Mutations in a Minibinder Against a Bacterial Protein Adenylyltransferase

The target is protein adenylyltransferase from Bacteria, and the sequence shown may be only one domain of it.

Target sequence: MASPEFVDPYLIPGSSVLRNRLGVTSGSELTRVEADLSFARALQLVNFPVGATNDLGELKQIHFRLFQDVYDWAGQVRTVDVRKDVPGADFFMPWGFIENAAAICFAELAQERFLTGLARDEFVERLAFHYEKINYIHPFREGNGRTQRVFWNRISLRAGWQLDWRPVHGEENHAAARAGSDELDLGPLIRMFDKVVTAPQAVDGEDWAVQEIKRLSIGPAADG

Starting minibinder sequence: MRRRDDDDDYVGPPTEKSIERFVRFMIETVIDFLLNGDDASPELIEKVLEIFLEEVAEYFRRR

Predicted starting complex, target first:
Amino acid sequence: MASPEFVDPYLIPGSSVLRNRLGVTSGSELTRVEADLSFARALQLVNFPVGATNDLGELKQIHFRLFQDVYDWAGQVRTVDVRKDVPGADFFMPWGFIENAAAICFAELAQERFLTGLARDEFVERLAFHYEKINYIHPFREGNGRTQRVFWNRISLRAGWQLDWRPVHGEENHAAARAGSDELDLGPLIRMFDKVVTAPQAVDGEDWAVQEIKRLSIGPAADG
Amino acid sequence: MRRRDDDDDYVGPPTEKSIERFVRFMIETVIDFLLNGDDASPELIEKVLEIFLEEVAEYFRRR
Repeated sequence: MASPEFVDPYLIPGSSVLRNRLGVTSGSELTRVEADLSFARALQLVNFPVGATNDLGELKQIHFRLFQDVYDWAGQVRTVDVRKDVPGADFFMPWGFIENAAAICFAELAQERFLTGLARDEFVERLAFHYEKINYIHPFREGNGRTQRVFWNRISLRAGWQLDWRPVHGEENHAAARAGSDELDLGPLIRMFDKVVTAPQAVDGEDWAVQEIKRLSIGPAADG
Repeated sequence: MRRRDDDDDYVGPPTEKSIERFVRFMIETVIDFLLNGDDASPELIEKVLEIFLEEVAEYFRRR
């Protein structure tokens, strides 16, 4: 490549490790500490939730709440263009359009009454549709999966459903999302959400917050 | 190679393929909004169309 020097300002200079508030320079150590700290913050968020604005602002607040101890950019939309480092992956939405595109996508979700009043099969299909749009927007440099799992669970609960992500492996989620965005085929996402969507659980057990977070596959070993 | 489930591993300028993906996304989104927007106010519809046209125009201008 007659390559311009493209420098990712999110990385520690000369490395592939994200800049962080912890002074960590090892990728494996950052992964471990990020998981522990975001898990603790996820428990706090379940017990003391942010306001439900049902839009990009809510995603930003969730991201801040989860990652504020790890990244000084927690809660902020990315300012670089990114893609998964796998063969054939397309770039996510160009970063300069994120705010406006999200406004349109969430207006569309609002027109569908935030998926309330739907029978289960229709809820699964429409959830997959709207999930794919926000996943393509991919607002943050890192932490999009956990942030979205919290967000869509909150949307789903208000619509009368709950999400249990434990049957879904990360590879299945990524492949399903790519099929939707790259191949215009929502089938894999619909099949994924058919496994994920469940009836709401009671919130009165002693360990309910931990159970909520486990269902969202958040924690040191939550993603496999 | 193992990665965190949220990792975005490559940073760089979009390709022509990714440009086409973005334009398709915007067109589909506006169409979906209009088809589901029977009870949207005229002001909201106008705003959505304005954003779409502005973003498409800006995209081609910066190319």

The structures here are computed, and every effect on binding comes from a structure prediction model's own scoring of the interface; nothing was measured.

1. Carrying D8E, the binder is predicted to be about unchanged in binding relative to the incumbent, here the starting design. Position 8 lies in the binder's N-terminal loop, where D8 forms a hydrogen bond through its backbone to the target's E142. E8 loses that bond and only grazes the target's R83 and K84. The negative charge is kept beside two positive residues, which may offset the loss. The incumbent stays, with D8.

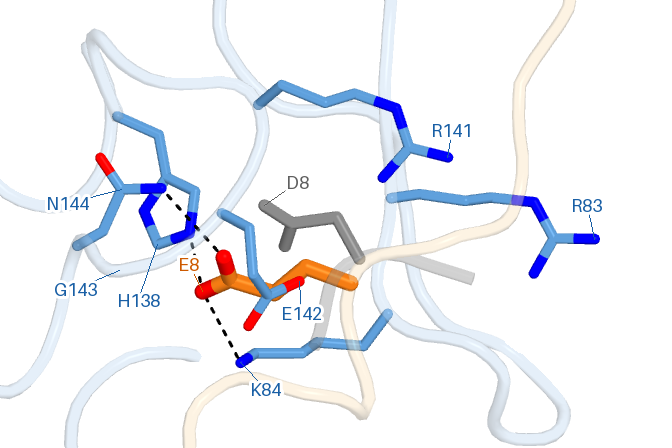
Close-up of D8E, with the old side chain in gray, the new one in orange and the target's R83, K84, H138, R141, E142, G143 and N144 in blue. These views use one predicted model apiece and draw its polar contacts as dashes; the text counts only contacts that most of the models share.

2. The predicted effect of R4Y, F22I and M26A together on binding is negative. In the incumbent, R4 in the loop pairs its charge with the target's E34, hydrogen-bonds to Y71 and rests against T31. On helix 1, F22 sits among the target's M93, P94 and F97, while M26 lies near I104. The variant's placement is too uncertain for its new contacts to be read. All three mutations remove side-chain bulk or charge, a plausible cause, but their shares cannot be separated. None is kept.

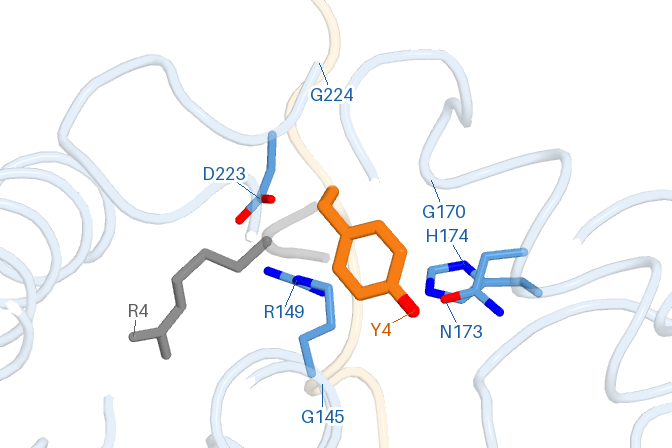
Close-up of R4Y, with the variant laid onto the earlier design's pose and the target's G145, R149, G170, N173, H174, D223 and G224 drawn.

3. One would expect the K17I, F33H, E55L variant to bind the target more weakly than the incumbent. K17, on helix 1, forms a salt bridge with the target's D90. F33, further along that helix, lies against A107, E108 and Q111. E55, on helix 2, hydrogen-bonds to N100 and touches F97. Again the model settles on no reliable placement. K17I and E55L both swap a charged side chain for a greasy one beside a polar partner, which may contribute, though no single mutation can be blamed. The incumbent is unchanged.

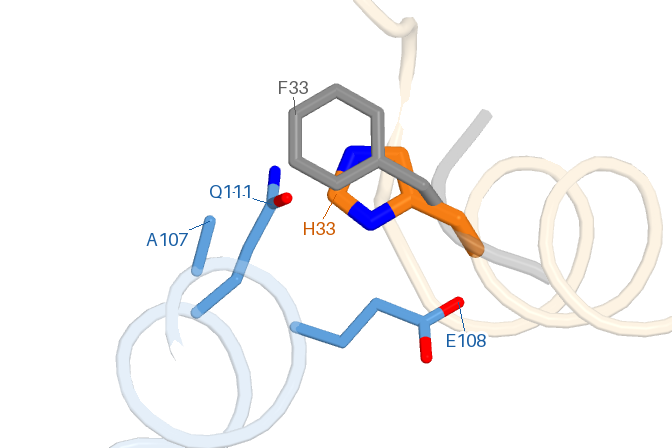
Close-up of F33H, with the target's A107, E108 and Q111 drawn.

4. Following D6E, V11L and G12D, the target is predicted to be bound worse than by the incumbent. D6, in the loop, has a salt bridge with the target's R146 but also sits near the negative E142. V11, on the binder's short strand, lies against F6, D8 and V80, and G12 pairs backbone to backbone with D81. The variant's pose is not dependable enough to show what replaces these contacts. G12D brings a negative charge towards D81, a possible source of repulsion, but the three mutations were not tested apart. All are dropped.

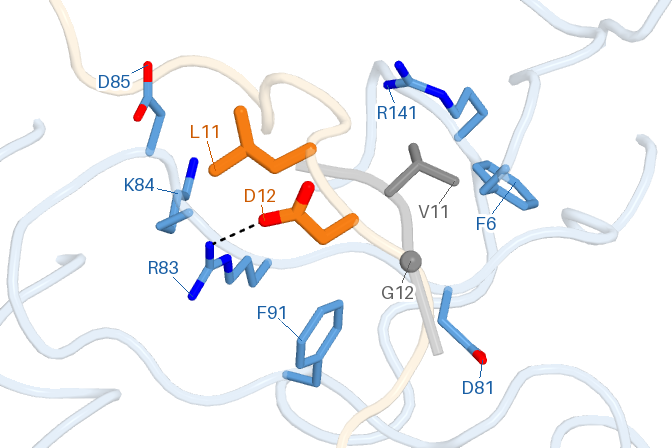
Close-up of V11L and G12D, with the target's F6, D81, R83, K84, D85, F91 and R141 drawn.

5. The D6P variant probably binds about as strongly as the incumbent. Proline has no charge, so the salt bridge from D6 to the target's R146 disappears, and so does the unfavorable closeness to E142. P6 instead hydrogen-bonds through its backbone to K84. Losing an attraction and a repulsion together may explain why the prediction hardly moves. D6 remains in the incumbent.

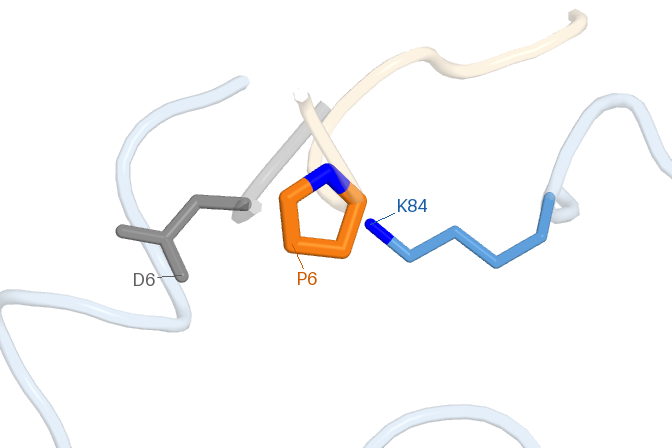
Close-up of D6P, with the old binder laid onto the new pose and the target's K84 drawn.

6. Carrying R4Q, the binder is predicted to be about unchanged in binding relative to the incumbent. R4's salt bridge with the target's E34 and its hydrogen bond to Y71 are gone. Q4, neutral but still polar, hydrogen-bonds to R149, and its backbone does the same with H174. One set of polar contacts seems to stand in for another, while R21 on helix 1 loses its contact with S181. R4 stays in place.

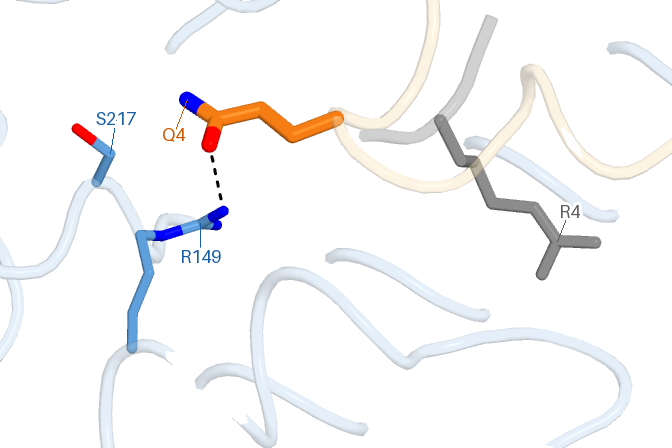
Close-up of R4Q, with the old binder laid onto the new pose and the target's R149 and S217 drawn.

7. The predicted effect of F33Y on binding is positive. On helix 1, Y33 keeps the ring of F33 against the target's A107, E108 and Q111, and its backbone now hydrogen-bonds to Q111. The added hydroxyl forms no listed bond of its own, but a more polar ring may suit the neighborhood of E108 and Q111. On helix 2, I51 loses its contact with I104 and E55 its hydrogen bond to N100. The contacts therefore explain the gain only partly. F33Y is carried forward into the new incumbent.

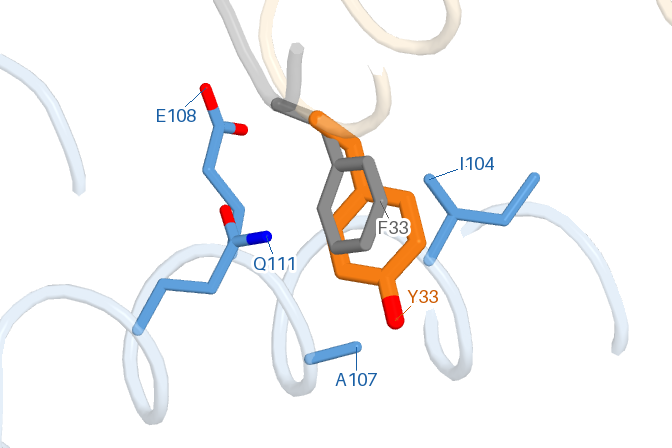
Close-up of F33Y, with the target's I104, A107, E108 and Q111 drawn.

8. One would expect the D9Y variant to bind the target more tightly than the incumbent. Position 9 opens the binder's strand, and D9 makes only slight contact with the target's R83, D85 and R141. Y9 lies against V82, K84, F92, H138, R141 and E142, and hydrogen-bonds to H138 and N144. A large aromatic side chain with a polar hydroxyl can plausibly use this mixed surface far more fully than a short acid. D9Y joins F33Y in the new incumbent.

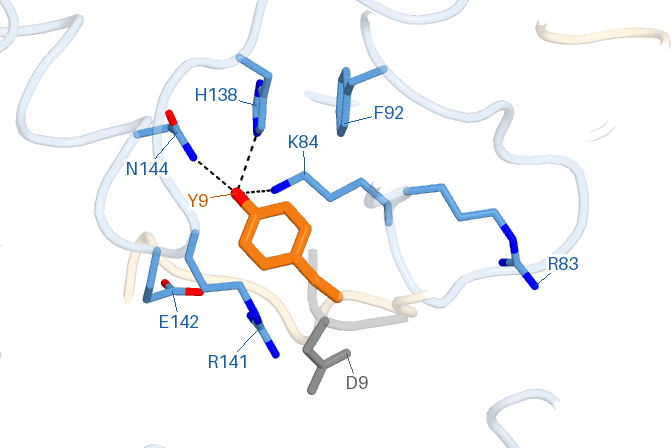
Close-up of D9Y, with the target's R83, K84, F92, H138, R141, E142 and N144 drawn.

9. Following D32R, the target is predicted to be bound about as well as by the incumbent. D32, on helix 1, sits near the target's E108, where two negative charges oppose each other. R32 reverses that, forming a salt bridge with E108 and touching F129, but it now crowds the positive K133. T29 also loses its hydrogen bond to K133, and R21 its bond to the backbone of S181. The new attraction may simply be cancelled by the new repulsion and these losses. D32 is retained.

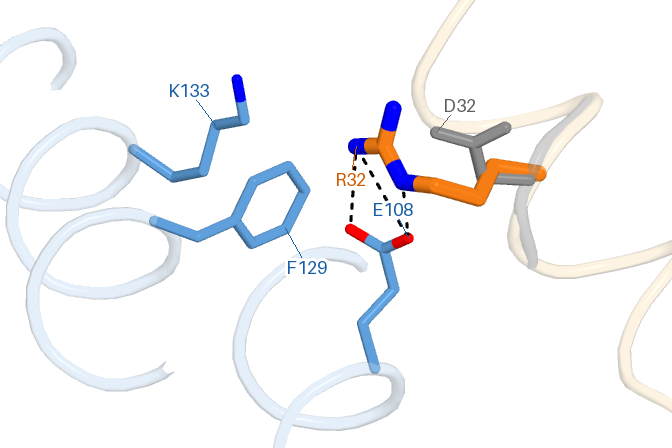
Close-up of D32R, with the target's E108, F129 and K133 drawn.

10. The M26Q variant probably binds far less strongly than the incumbent. M26, on the face of helix 1 turned to the target, rests against A101. Q26 has only faint contact with M93 and A101, and on helix 2 both V56 and Y59 lose their hold on F97. Glutamine is similar in length but polar, and no hydrogen bond appears to repay it for sitting in a greasy spot, a likely reason for the large drop. M26 stays.

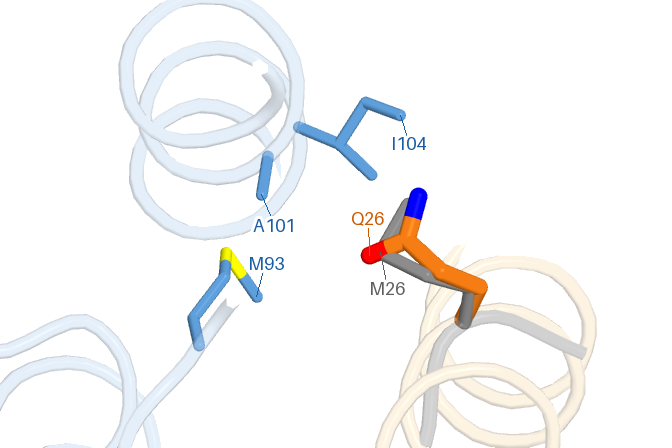
Close-up of M26Q, with the target's M93, A101 and I104 drawn.

11. Carrying F25H, the binder is predicted to be impaired in binding relative to the incumbent. F25, on helix 1, fits among the target's M93, C105, K133 and Y136. H25 still lies against K133 and Y136 and gains a hydrogen bond to E132, but it gives up M93 and C105. A smaller, more polar ring probably fills this largely greasy pocket less well, and the new bond does not make up for it. F25 is kept.

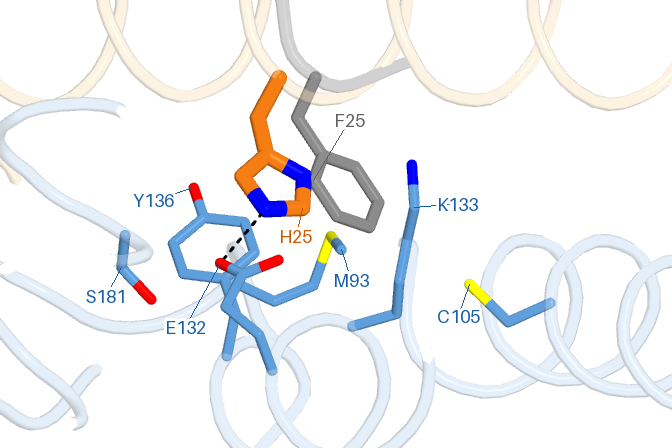
Close-up of F25H, with the target's M93, C105, E132, K133, Y136 and S181 drawn.

12. The predicted effect of Y10I, N36K and V56A together on binding is positive. On the strand, I10 keeps the backbone pairing with the target's R83 and still touches R83 and D85, but loses F91. At helix 1, N36 had scarcely met Q111, whereas K36 lies against it and forms a salt bridge with E112, despite some repulsion from R126. On helix 2, A56 keeps little of V56's contact with F97. The new charge pair is the clearest gain, though the three mutations are not separated. All three enter the new incumbent.

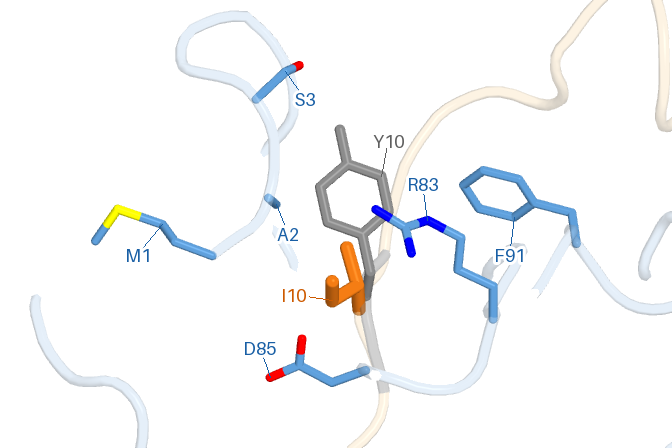
Close-up of Y10I, with the target's M1, A2, S3, R83, D85 and F91 drawn.

13. One would expect the R3V, V11S, T29S variant to bind the target more weakly than the incumbent. R3, in the loop, has no steady contact with the target before or after. On the strand, S11 gains a hydrogen bond to D8 and touches F6, but loses V80. On helix 1, S29 keeps the hydrogen bond to K133 and loses I104. The smaller serines give up greasy contact at two places, a likely cause, but the mutations cannot be ranked. None is carried forward.

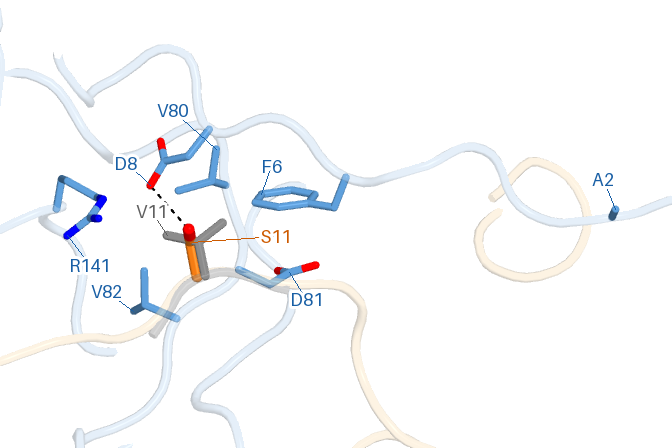
Close-up of V11S, with the target's A2, F6, D8, V80, D81, V82 and R141 drawn.

14. Following F22A, the target is predicted to be bound worse than by the incumbent. F22 on helix 1 sits against the target's M93, P94 and F97. A22 still reaches P94 and F97 but not M93, and its backbone hydrogen-bonds to Y136. R21 picks up a salt bridge with D90, yet Y59 on helix 2 loses its contacts with G96. Alanine is probably too small to fill the space the ring occupied. F22 remains.

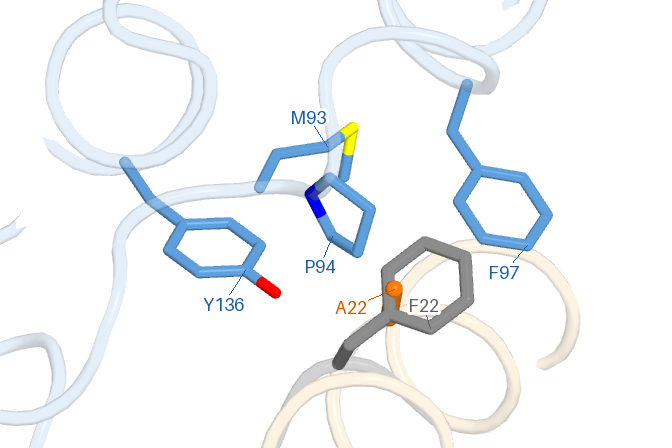
Close-up of F22A, with the target's M93, P94, F97 and Y136 drawn.

15. The M26Q variant, the same mutation now made in the newer incumbent, probably binds far less strongly than that incumbent. M26 again rests against the target's A101, and Q26 merely brushes F97. R21 gains a salt bridge with E132 but loses the one with D182, and T29 loses its hydrogen bond to K133. The polar amide seems no better suited to this greasy spot in the new background. M26 stays.

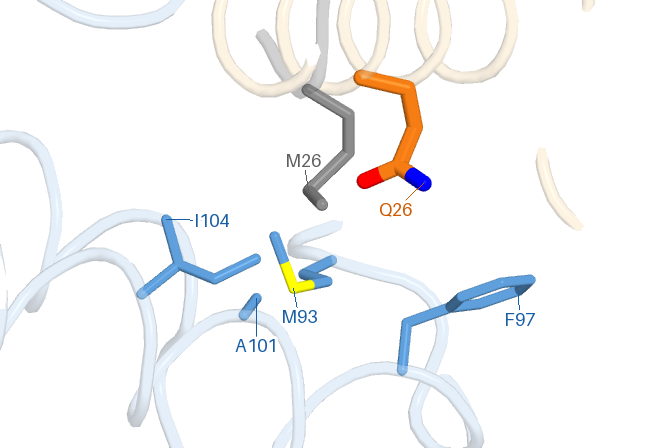
Close-up of M26Q in the newer background, with the target's M93, F97, A101 and I104 drawn.

16. Carrying F22G, the binder is predicted to be severely impaired in binding relative to the incumbent. G22 has no side chain to place against the target's M93, P94 and F97, and retains only a backbone hydrogen bond to Y136. V23 and F25 gain contacts with F97 and I137, but T15 loses F91 and Y59 loses P94. The missing bulk is the likeliest reason, and glycine may also loosen the helix. F22 is kept.

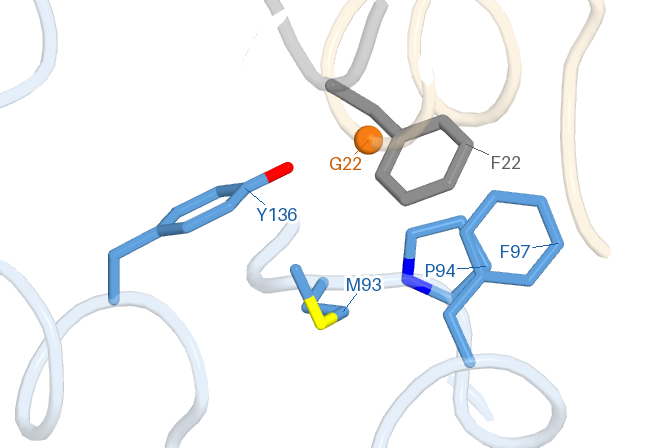
Close-up of F22G, with the target's M93, P94, F97 and Y136 drawn.

The overall best design is the incumbent formed at variant 12. It carries F33Y, D9Y, Y10I, N36K and V56A, and is predicted to bind far better than the starting design.

Final minibinder sequence: MRRRDDDDYIVGPPTEKSIERFVRFMIETVIDYLLKGDDASPELIEKVLEIFLEEAAEYFRRR

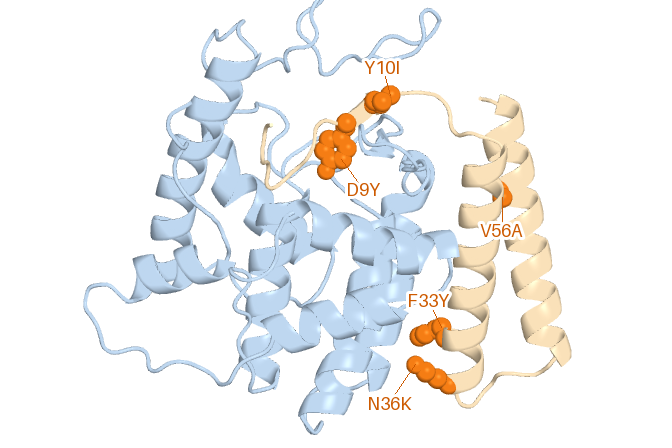
The whole final complex, with the target in pale blue, the binder in pale orange and the side chains that differ from the start as orange spheres.

What this target wants from a binder, as far as the predictions show, is a greasy face on helix 1. Position 22 favors a large aromatic side chain against the target's M93, P94 and F97: alanine costs binding and glycine costs more. Position 25 favors phenylalanine over histidine, and position 26 favors methionine, with glutamine strongly disfavored in both backgrounds. At position 33, tyrosine is preferred to phenylalanine beside A107 and Q111.

On the strand, position 9 favors tyrosine, which reaches both greasy and polar target residues around H138 and N144. Position 10 tolerates isoleucine while its backbone pairs with R83, and a lysine at position 36 can meet E112, but these two arrived together with V56A, so their separate worth is unknown. Valine at position 11 looks worth keeping, though it was only ever changed alongside other residues.

The predictions are more relaxed about charge at the edges. D6P, D8E, R4Q and D32R each leave binding about the same, so a single salt bridge there need not be decisive. What to avoid is polar or undersized side chains in the helix 1 core, and new charges that gain one partner only to crowd a like charge.